# Side-chain replacements in a minibinder designed against Rop

The target is a Rop family plasmid primer RNA-binding protein from Enterobacteriaceae.

Target sequence: MTRQESAALNMAKFIRAQTLLLLERLEQMDLDEAAGCCEHLHYQAEALYAMLNAQIGEENACKSVNGCAIQCAAVRRGRGVGA

Starting minibinder: DRRFRKAVRQLLLKLHRAERILESREAGSARGKAIVRQILSEVFRRLRELRKERPNDVRLSINRASAEAILAAHRAL

The two are predicted to dock like this:
Amino acid sequence: MTRQESAALNMAKFIRAQTLLLLERLEQMDLDEAAGCCEHLHYQAEALYAMLNAQIGEENACKSVNGCAIQCAAVRRGRGVGA
Amino acid sequence: DRRFRKAVRQLLLKLHRAERILESREAGSARGKAIVRQILSEVFRRLRELRKERPNDVRLSINRASAEAILAAHRAL
Repeated sequence: MTRQESAALNMAKFIRAQTLLLLERLEQMDLDEAAGCCEHLHYQAEALYAMLNAQIGEENACKSVNGCAIQCAAVRRGRGVGA
Repeated sequence: DRRFRKAVRQLLLKLHRAERILESREAGSARGKAIVRQILSEVFRRLRELRKERPNDVRLSINRASAEAILAAHRAL
């Protein structure tokens, strides 16, 4: 995993964690509309983190495993992305 | 609606607490594992109760998926 990939994953994980800390505070303050907005932001941050993990994982597997099997990678991408 | 949404957010915060324990030095300890197990048990019970009120609410599905992922991480310890 490259330094850029590691940094991006760490940043996404940090953002995800911060949305939950903020949500906790907004709930304590009983700011219902803001808490609802923050909850939605958290779901998006979670989705982003999951997407980065999947895309970086596929890229790294392709580099190390599929150097000589490019057609296999294309077939897997067609089915895997569809899921 | 406000009561249901607050209940869902409380589940999200409980899951956050479990995640923090799993990322801590206490994750493999007996105490840490017991706390995570208790949190997950409460979350799954509450999700079942809330699903009876709103069976198709997407937030419940999202929280259940998160709880299952945390459970899987917990069991890997």

All structures and effects on binding described here are computer predictions, not measurements.

## 1. L12→T and E23→Q

Binder L12 rests against target L20, L23, H42 and Y43, while binder E23 forms a salt bridge with target K13. Replacing both is predicted to be severely damaging, and the mutant cannot be docked reliably. Threonine's shorter, more polar side chain probably covers the patch poorly, though the lost charge may contribute.

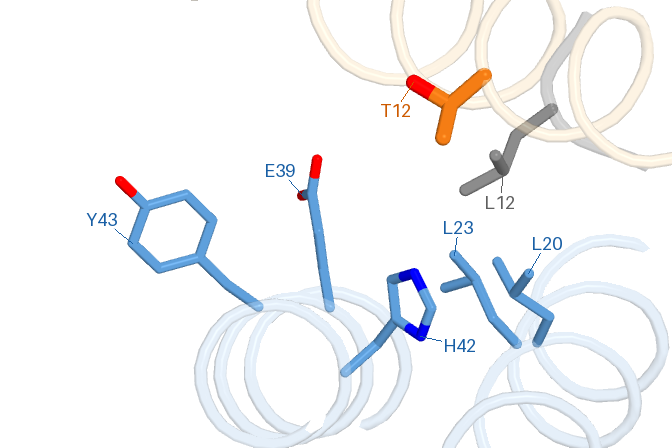
L12→T beside target L20, L23, H42 and Y43, with the old side chain gray, the new one orange and target residues blue. These views use one predicted model apiece and draw its polar contacts as dashes; only those that persist from model to model count as bonds in the text.

## 2. H16→F and Q38→S

Binder H16 touches target L20; Q38, in the binder's second helix, has no lasting target contact. Predicted affinity is much higher, and this mutant becomes the parent sequence. F16 reaches both target L20 and L21, and binder R20 gains a salt bridge with target E24. A nonpolar ring plausibly suits these leucines better than histidine, although its effect is not isolated.

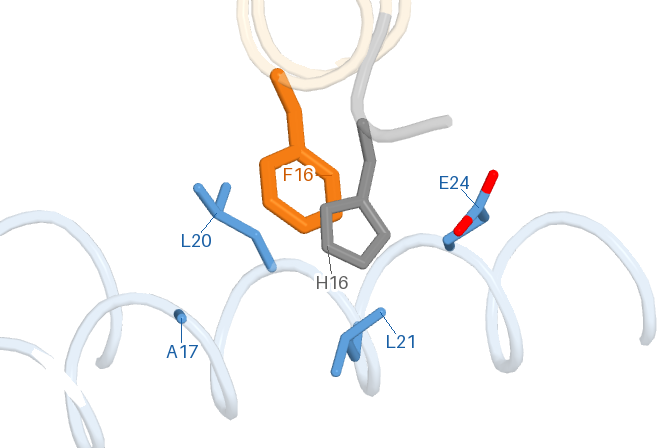
H16→F with target A17, L20, L21 and E24.

## 3. L12→M, F16→D and E68→A

Binder L12 and F16 share target L20 and cover neighbouring residues, whereas E68 lies outside the interface. The combination is predicted to impair binding greatly, leaving no dependable complex. Aspartate likely pays a heavy price for shedding water beside leucines, and flexible methionine may add to the loss.

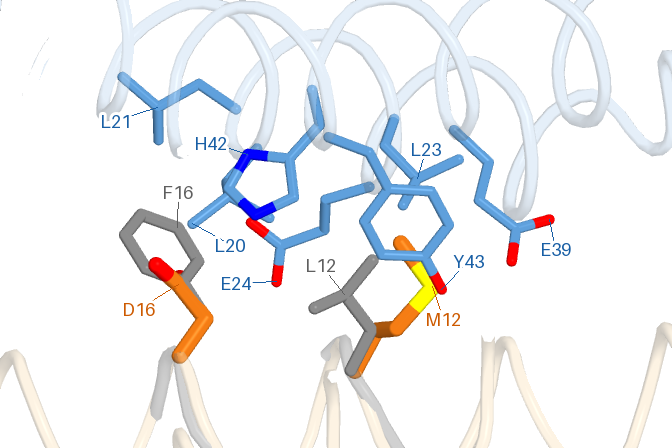
L12→M and F16→D, overlaid on the parent pose, near target L20, L21, L23 and Y43.

## 4. R2→K, R20→H and I62→F

Binder R2 and R20 pair with target D32 and E24, respectively, and I62 in the third helix lies against target Y43. Predicted affinity is lower. The binder shifts, with K2 only grazing D32 and H20 losing contact. F62 meets target Y43 and E46, but this apparently does not offset the lost salt bridges.

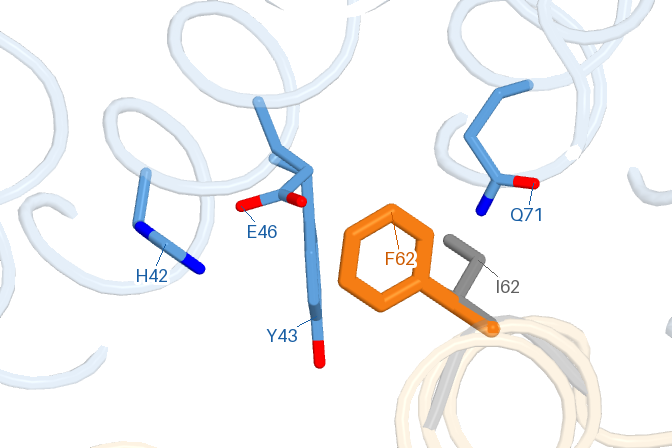
I62→F near target H42, Y43 and E46, with the parent overlaid on the new pose.

## 5. K6→R and R54→G

Binder K6 bridges target E27 and D30, and loop residue R54 makes no regular contact. These replacements are predicted to be highly damaging. R6 retains only D30, and binder L12 and R20 lose target L23 and E24, respectively. Binder R59 gains a salt bridge with target E39. The contacts do not clearly account for so large a drop.

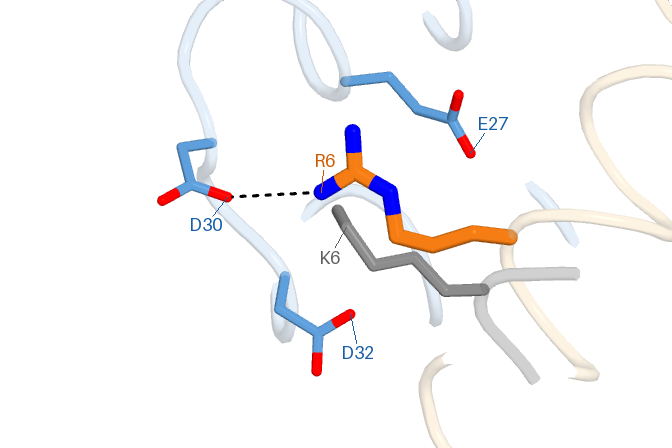
K6→R with target E27, D30 and D32.

## 6. L11→V, I62→Y and R64→E

Of these binder residues, only I62 consistently touches the target, at Y43. The set is predicted to be tolerated, with little change, and the parent sequence is retained. Y62 hydrogen-bonds to target H42 and E46 and lies against Y43 and A74. The cost of burying polar groups, or the other replacements, may cancel any benefit.

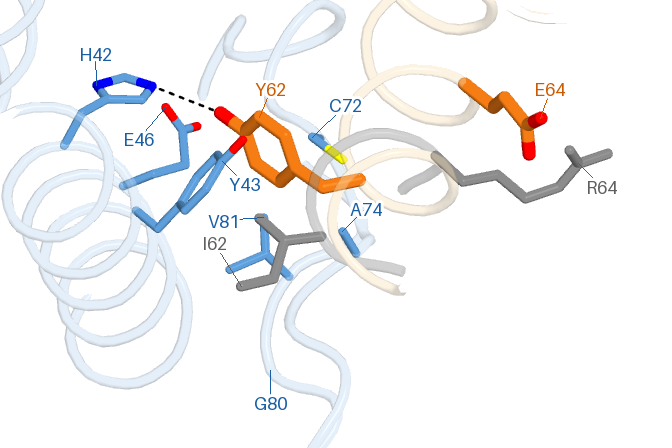
I62→Y and R64→E with target H42, Y43, E46 and A74.

## 7. R9→W, L12→W and E68→K

Binder R9 forms salt bridges with target E27, D32 and E39, L12 covers the adjacent leucine-containing patch, and E68 is uninvolved. Predicted affinity falls sharply, and no credible binding mode emerges. Tryptophan cannot supply arginine's charge, and two bulky rings may crowd the interface.

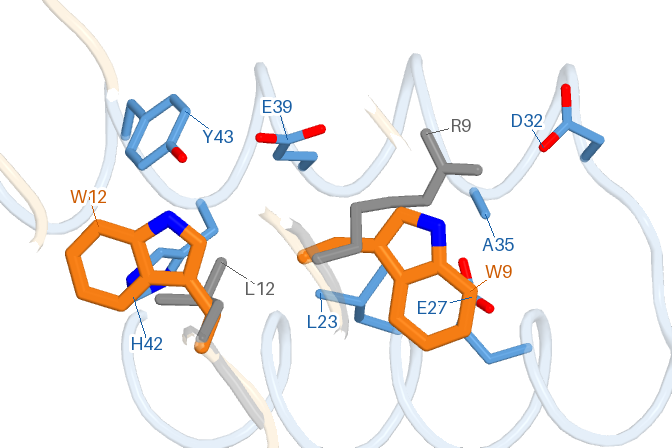
R9→W and L12→W, overlaid on the parent pose, near target L23, E27, D32, E39 and Y43.

## 8. R5→L and I62→N

In the parent sequence, R5 pairs with target E39 and I62 contacts target Y43. This mutant is predicted to bind far more weakly. L5 disengages, and although N62 still meets Y43, binder L12 loses target L23 and Y43. Looser nonpolar packing may outweigh new contacts elsewhere, including a salt bridge from binder E23 to target K13.

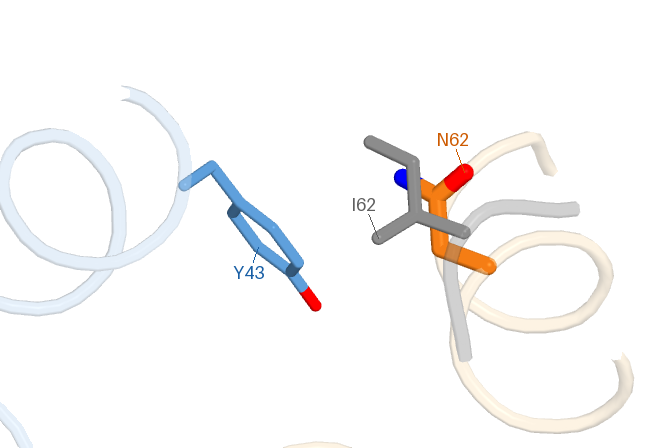
I62→N beside target Y43.

## 9. L12→E, R59→K and E68→K

Binder L12 and R59 both touch target Y43, with L12 also reaching target L20, L23 and H42; E68 has no target partner. The replacements are predicted to impair binding severely, and the binder's placement becomes uncertain. A likely cause is glutamate's charge, placed against leucines and near acidic target E39.

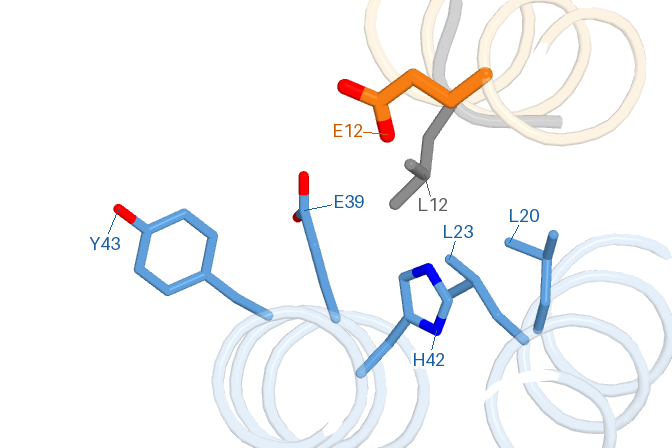
L12→E among target L20, L23, E39, H42 and Y43.

## 10. R9→V, E23→K and R59→Q

Binder R9 engages three target carboxylates and R59 leans on target Y43, while E23 holds no persistent contact in this parent. Predicted affinity is far lower, with no trustworthy complex. Short, neutral valine cannot bridge the acidic cluster, which may explain much of the loss.

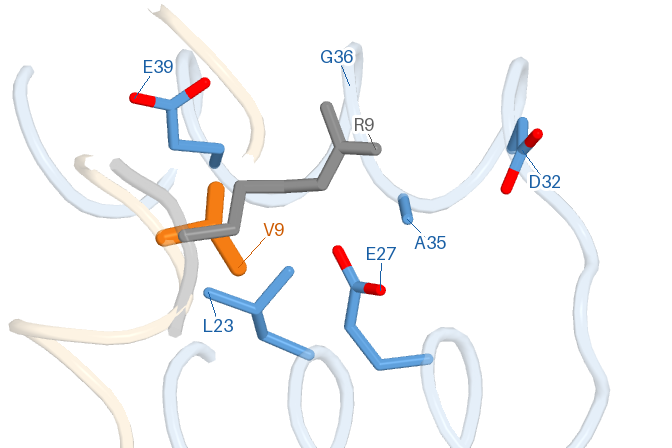
R9→V facing target E27, D32, A35 and E39.

## 11. K6→R and L60→P

Binder K6 pairs with target E27 and D30, whereas L60 sits in the third helix without engaging the target. A strongly damaging effect is predicted, and the mutant finds no reliable docking position. Proline lacks a backbone amide hydrogen and may disrupt this helix, although K6→R could also contribute.

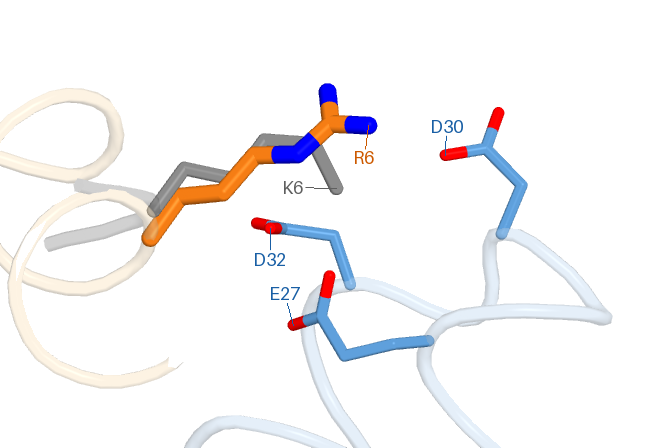
K6→R, overlaid on the parent pose, near target E27, D30 and D32.

## 12. R5→K and R51→Q

Binder R5 forms a salt bridge with target E39; R51 in the second helix stays out of the interface. The pair is predicted to impair binding. K5 keeps the charge but not the bridge, binder L12 loses target L20 and L23, and binder R20 releases target E24. The cost may be spread across these changes.

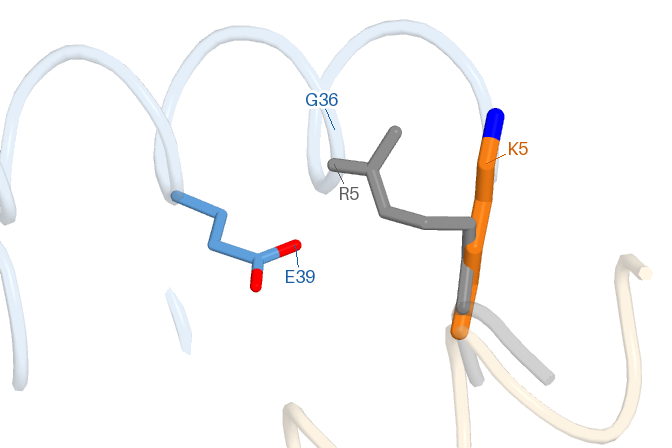
R5→K near target G36 and E39.

## 13. R9→Y, F16→I and N63→D

Binder R9 occupies the acidic cluster, F16 covers target L20 and L21, and N63 hydrogen-bonds to target Y43. Predicted affinity drops steeply. The binder moves, bringing Y9 to target L20 and E24, while I16 merely brushes target R16 and L20. D63 keeps the hydrogen bond, so the first two replacements are the likelier causes.

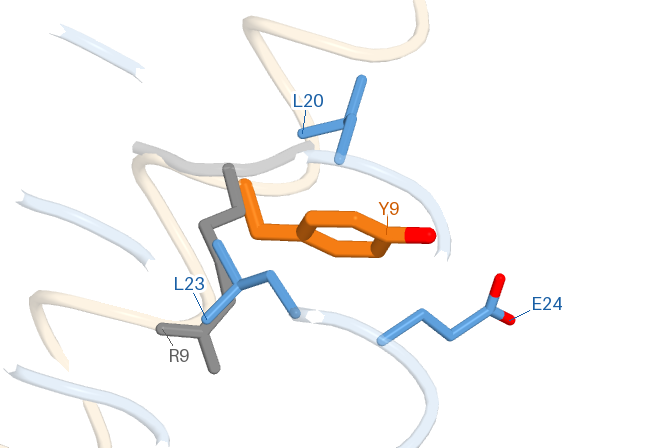
R9→Y near target L20, L23 and E24, with the parent overlaid on the new pose.

## 14. R54→G, I62→H and N63→L

Binder I62 and N63 both contact target Y43, the latter through a hydrogen bond, and R54 lies in a loop clear of the target. This combination is predicted to be advantageous and becomes the parent sequence. H62 stays against Y43 and hydrogen-bonds to target E46, while L63 loses contact. A compact ring with a polar edge may suit this site, but credit cannot be assigned to one replacement. R54→G, also present in mutant 5, is evidently acceptable here.

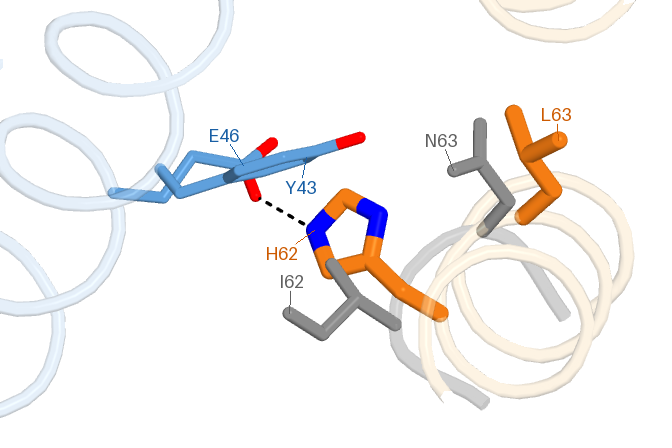
I62→H and N63→L with target Y43 and E46.

## 15. V8→L, F16→Q and E19→K

Binder V8 lightly touches target E39 and Y43, F16 covers target A17, L20 and L21, and E19 pairs with target R16. The mutant is predicted to lose much of its affinity and has no well-defined bound arrangement. Glutamine probably matches the nonpolar patch poorly, and lysine may repel target R16.

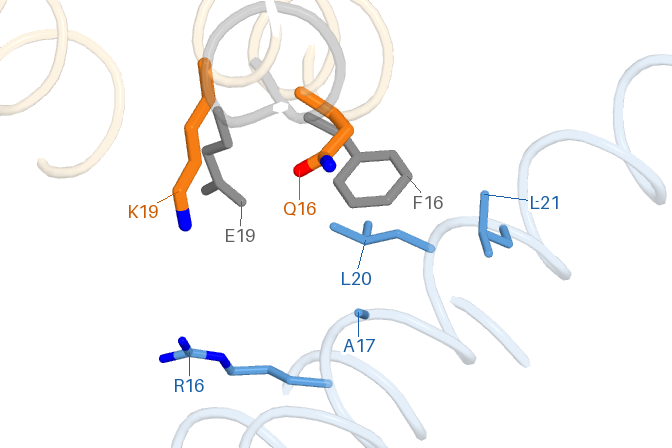
F16→Q and E19→K beside target R16, A17, L20 and L21.

## 16. F16→H and H62→I

Both replacements restore starting residues, removing the binder's phenyl ring from target A17, L20 and L21 and its histidine from target Y43 and E46. The reversal is predicted to be very damaging. In a shifted pose, H16 touches only L20 and I62 disengages. This suggests that at least one of these residues contributes to the earlier gains.

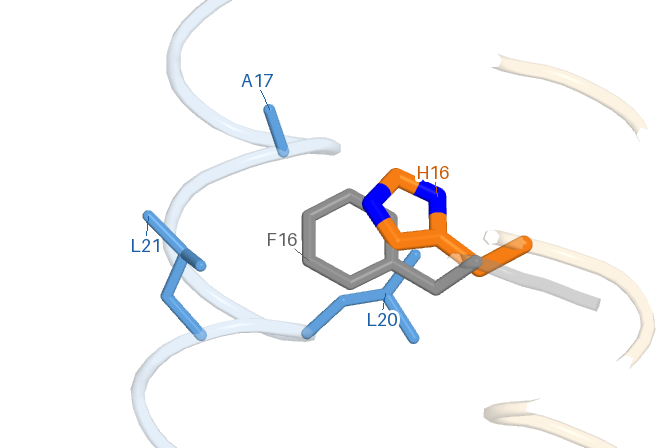
F16→H with target A17, L20 and L21.

## 17. R5→N, K6→R and V58→A

Binder R5 now pairs with target D32 and K6 with target E27 and D30, while V58 has no stable target contact. The replacements are predicted to improve binding and are carried into the parent sequence. N5 leaves the interface, R6 only skims E27, and binder L12 regains target H42. These contacts do not readily explain the gain, but salt bridges from positions 5 and 6 appear dispensable in this background.

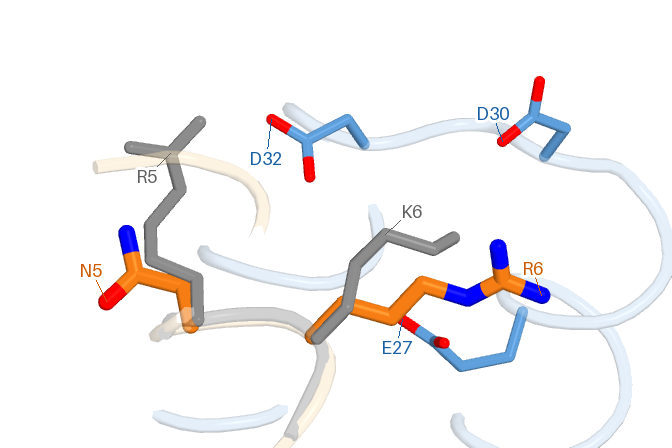
K6→R and R5→N near target E27, D30 and D32.

## 18. L13→A, E19→S and R59→K

Binder L13 lies across target L23, E24 and E27, E19 pairs with target R16, and R59 bridges to target E39 while touching Y43. Predicted affinity is much lower, and the mutant cannot be positioned with confidence. Alanine probably leaves a gap, compounded by serine's lack of charge.

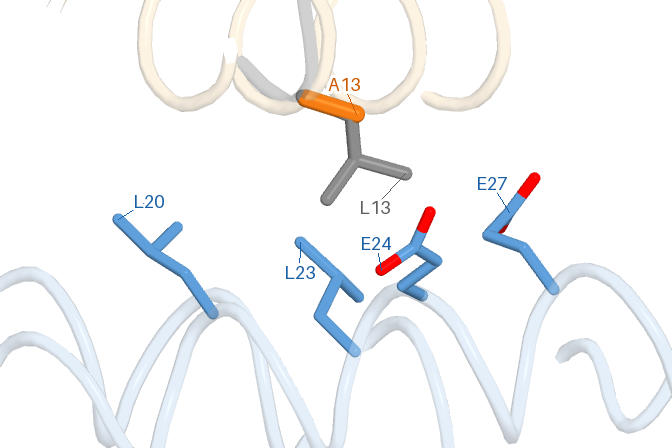
L13→A, overlaid on the parent pose, near target L20, L23, E24 and E27.

## 19. R6→E, L13→M and R59→Q

Binder R6 skims target E27, L13 sits against target L23, E24 and E27, and R59 engages target E39 and Y43. Together the replacements are predicted to impair binding drastically, yielding no convincing complex. Adding one negative charge and removing two positive ones likely disfavors this acidic surface; methionine's role is unresolved.

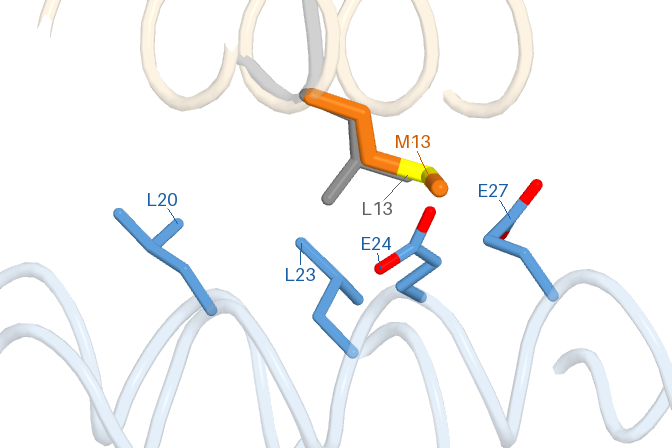
L13→M, overlaid on the parent pose, near target L20, L23, E24 and E27.

## What the predictions favor

The best design is mutant 17, which carries R5→N, K6→R, H16→F, Q38→S, R54→G, V58→A, I62→H and N63→L. Its interface is modelled with confidence, and its predicted affinity is far higher than that of the starting minibinder.

Final minibinder: DRRFNRAVRQLLLKLFRAERILESREAGSARGKAIVRSILSEVFRRLRELRKEGPNDARLSHLRASAEAILAAHRAL

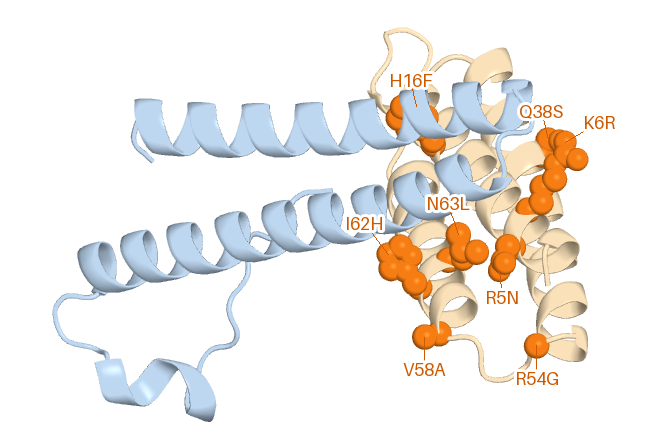
The final complex, with the target pale blue, the binder pale orange and side chains that differ from the start as orange spheres.

The predictions favor a nonpolar stripe along the binder's first helix: L12 against target H42 and Y43, L13 against target L23, and F16 over target A17, L20 and L21. Complementary charges flank it, with binder R9 meeting target E27, D32 and E39, binder R2 meeting target D30, and binder E19 meeting target R16. Binder Q10 adds a hydrogen bond to target E27. From the third helix, R59 and H62 lie against target Y43 and reach E39 and E46, respectively.

Because every mutant combines replacements, individual preferences remain inferences. The predictions argue against polar or charged residues in the stripe, changing either of its leucines, removing arginine at binder position 9 or 59, placing like charges opposite each other, and introducing proline within a helix. Extra contacts alone do not ensure higher predicted affinity.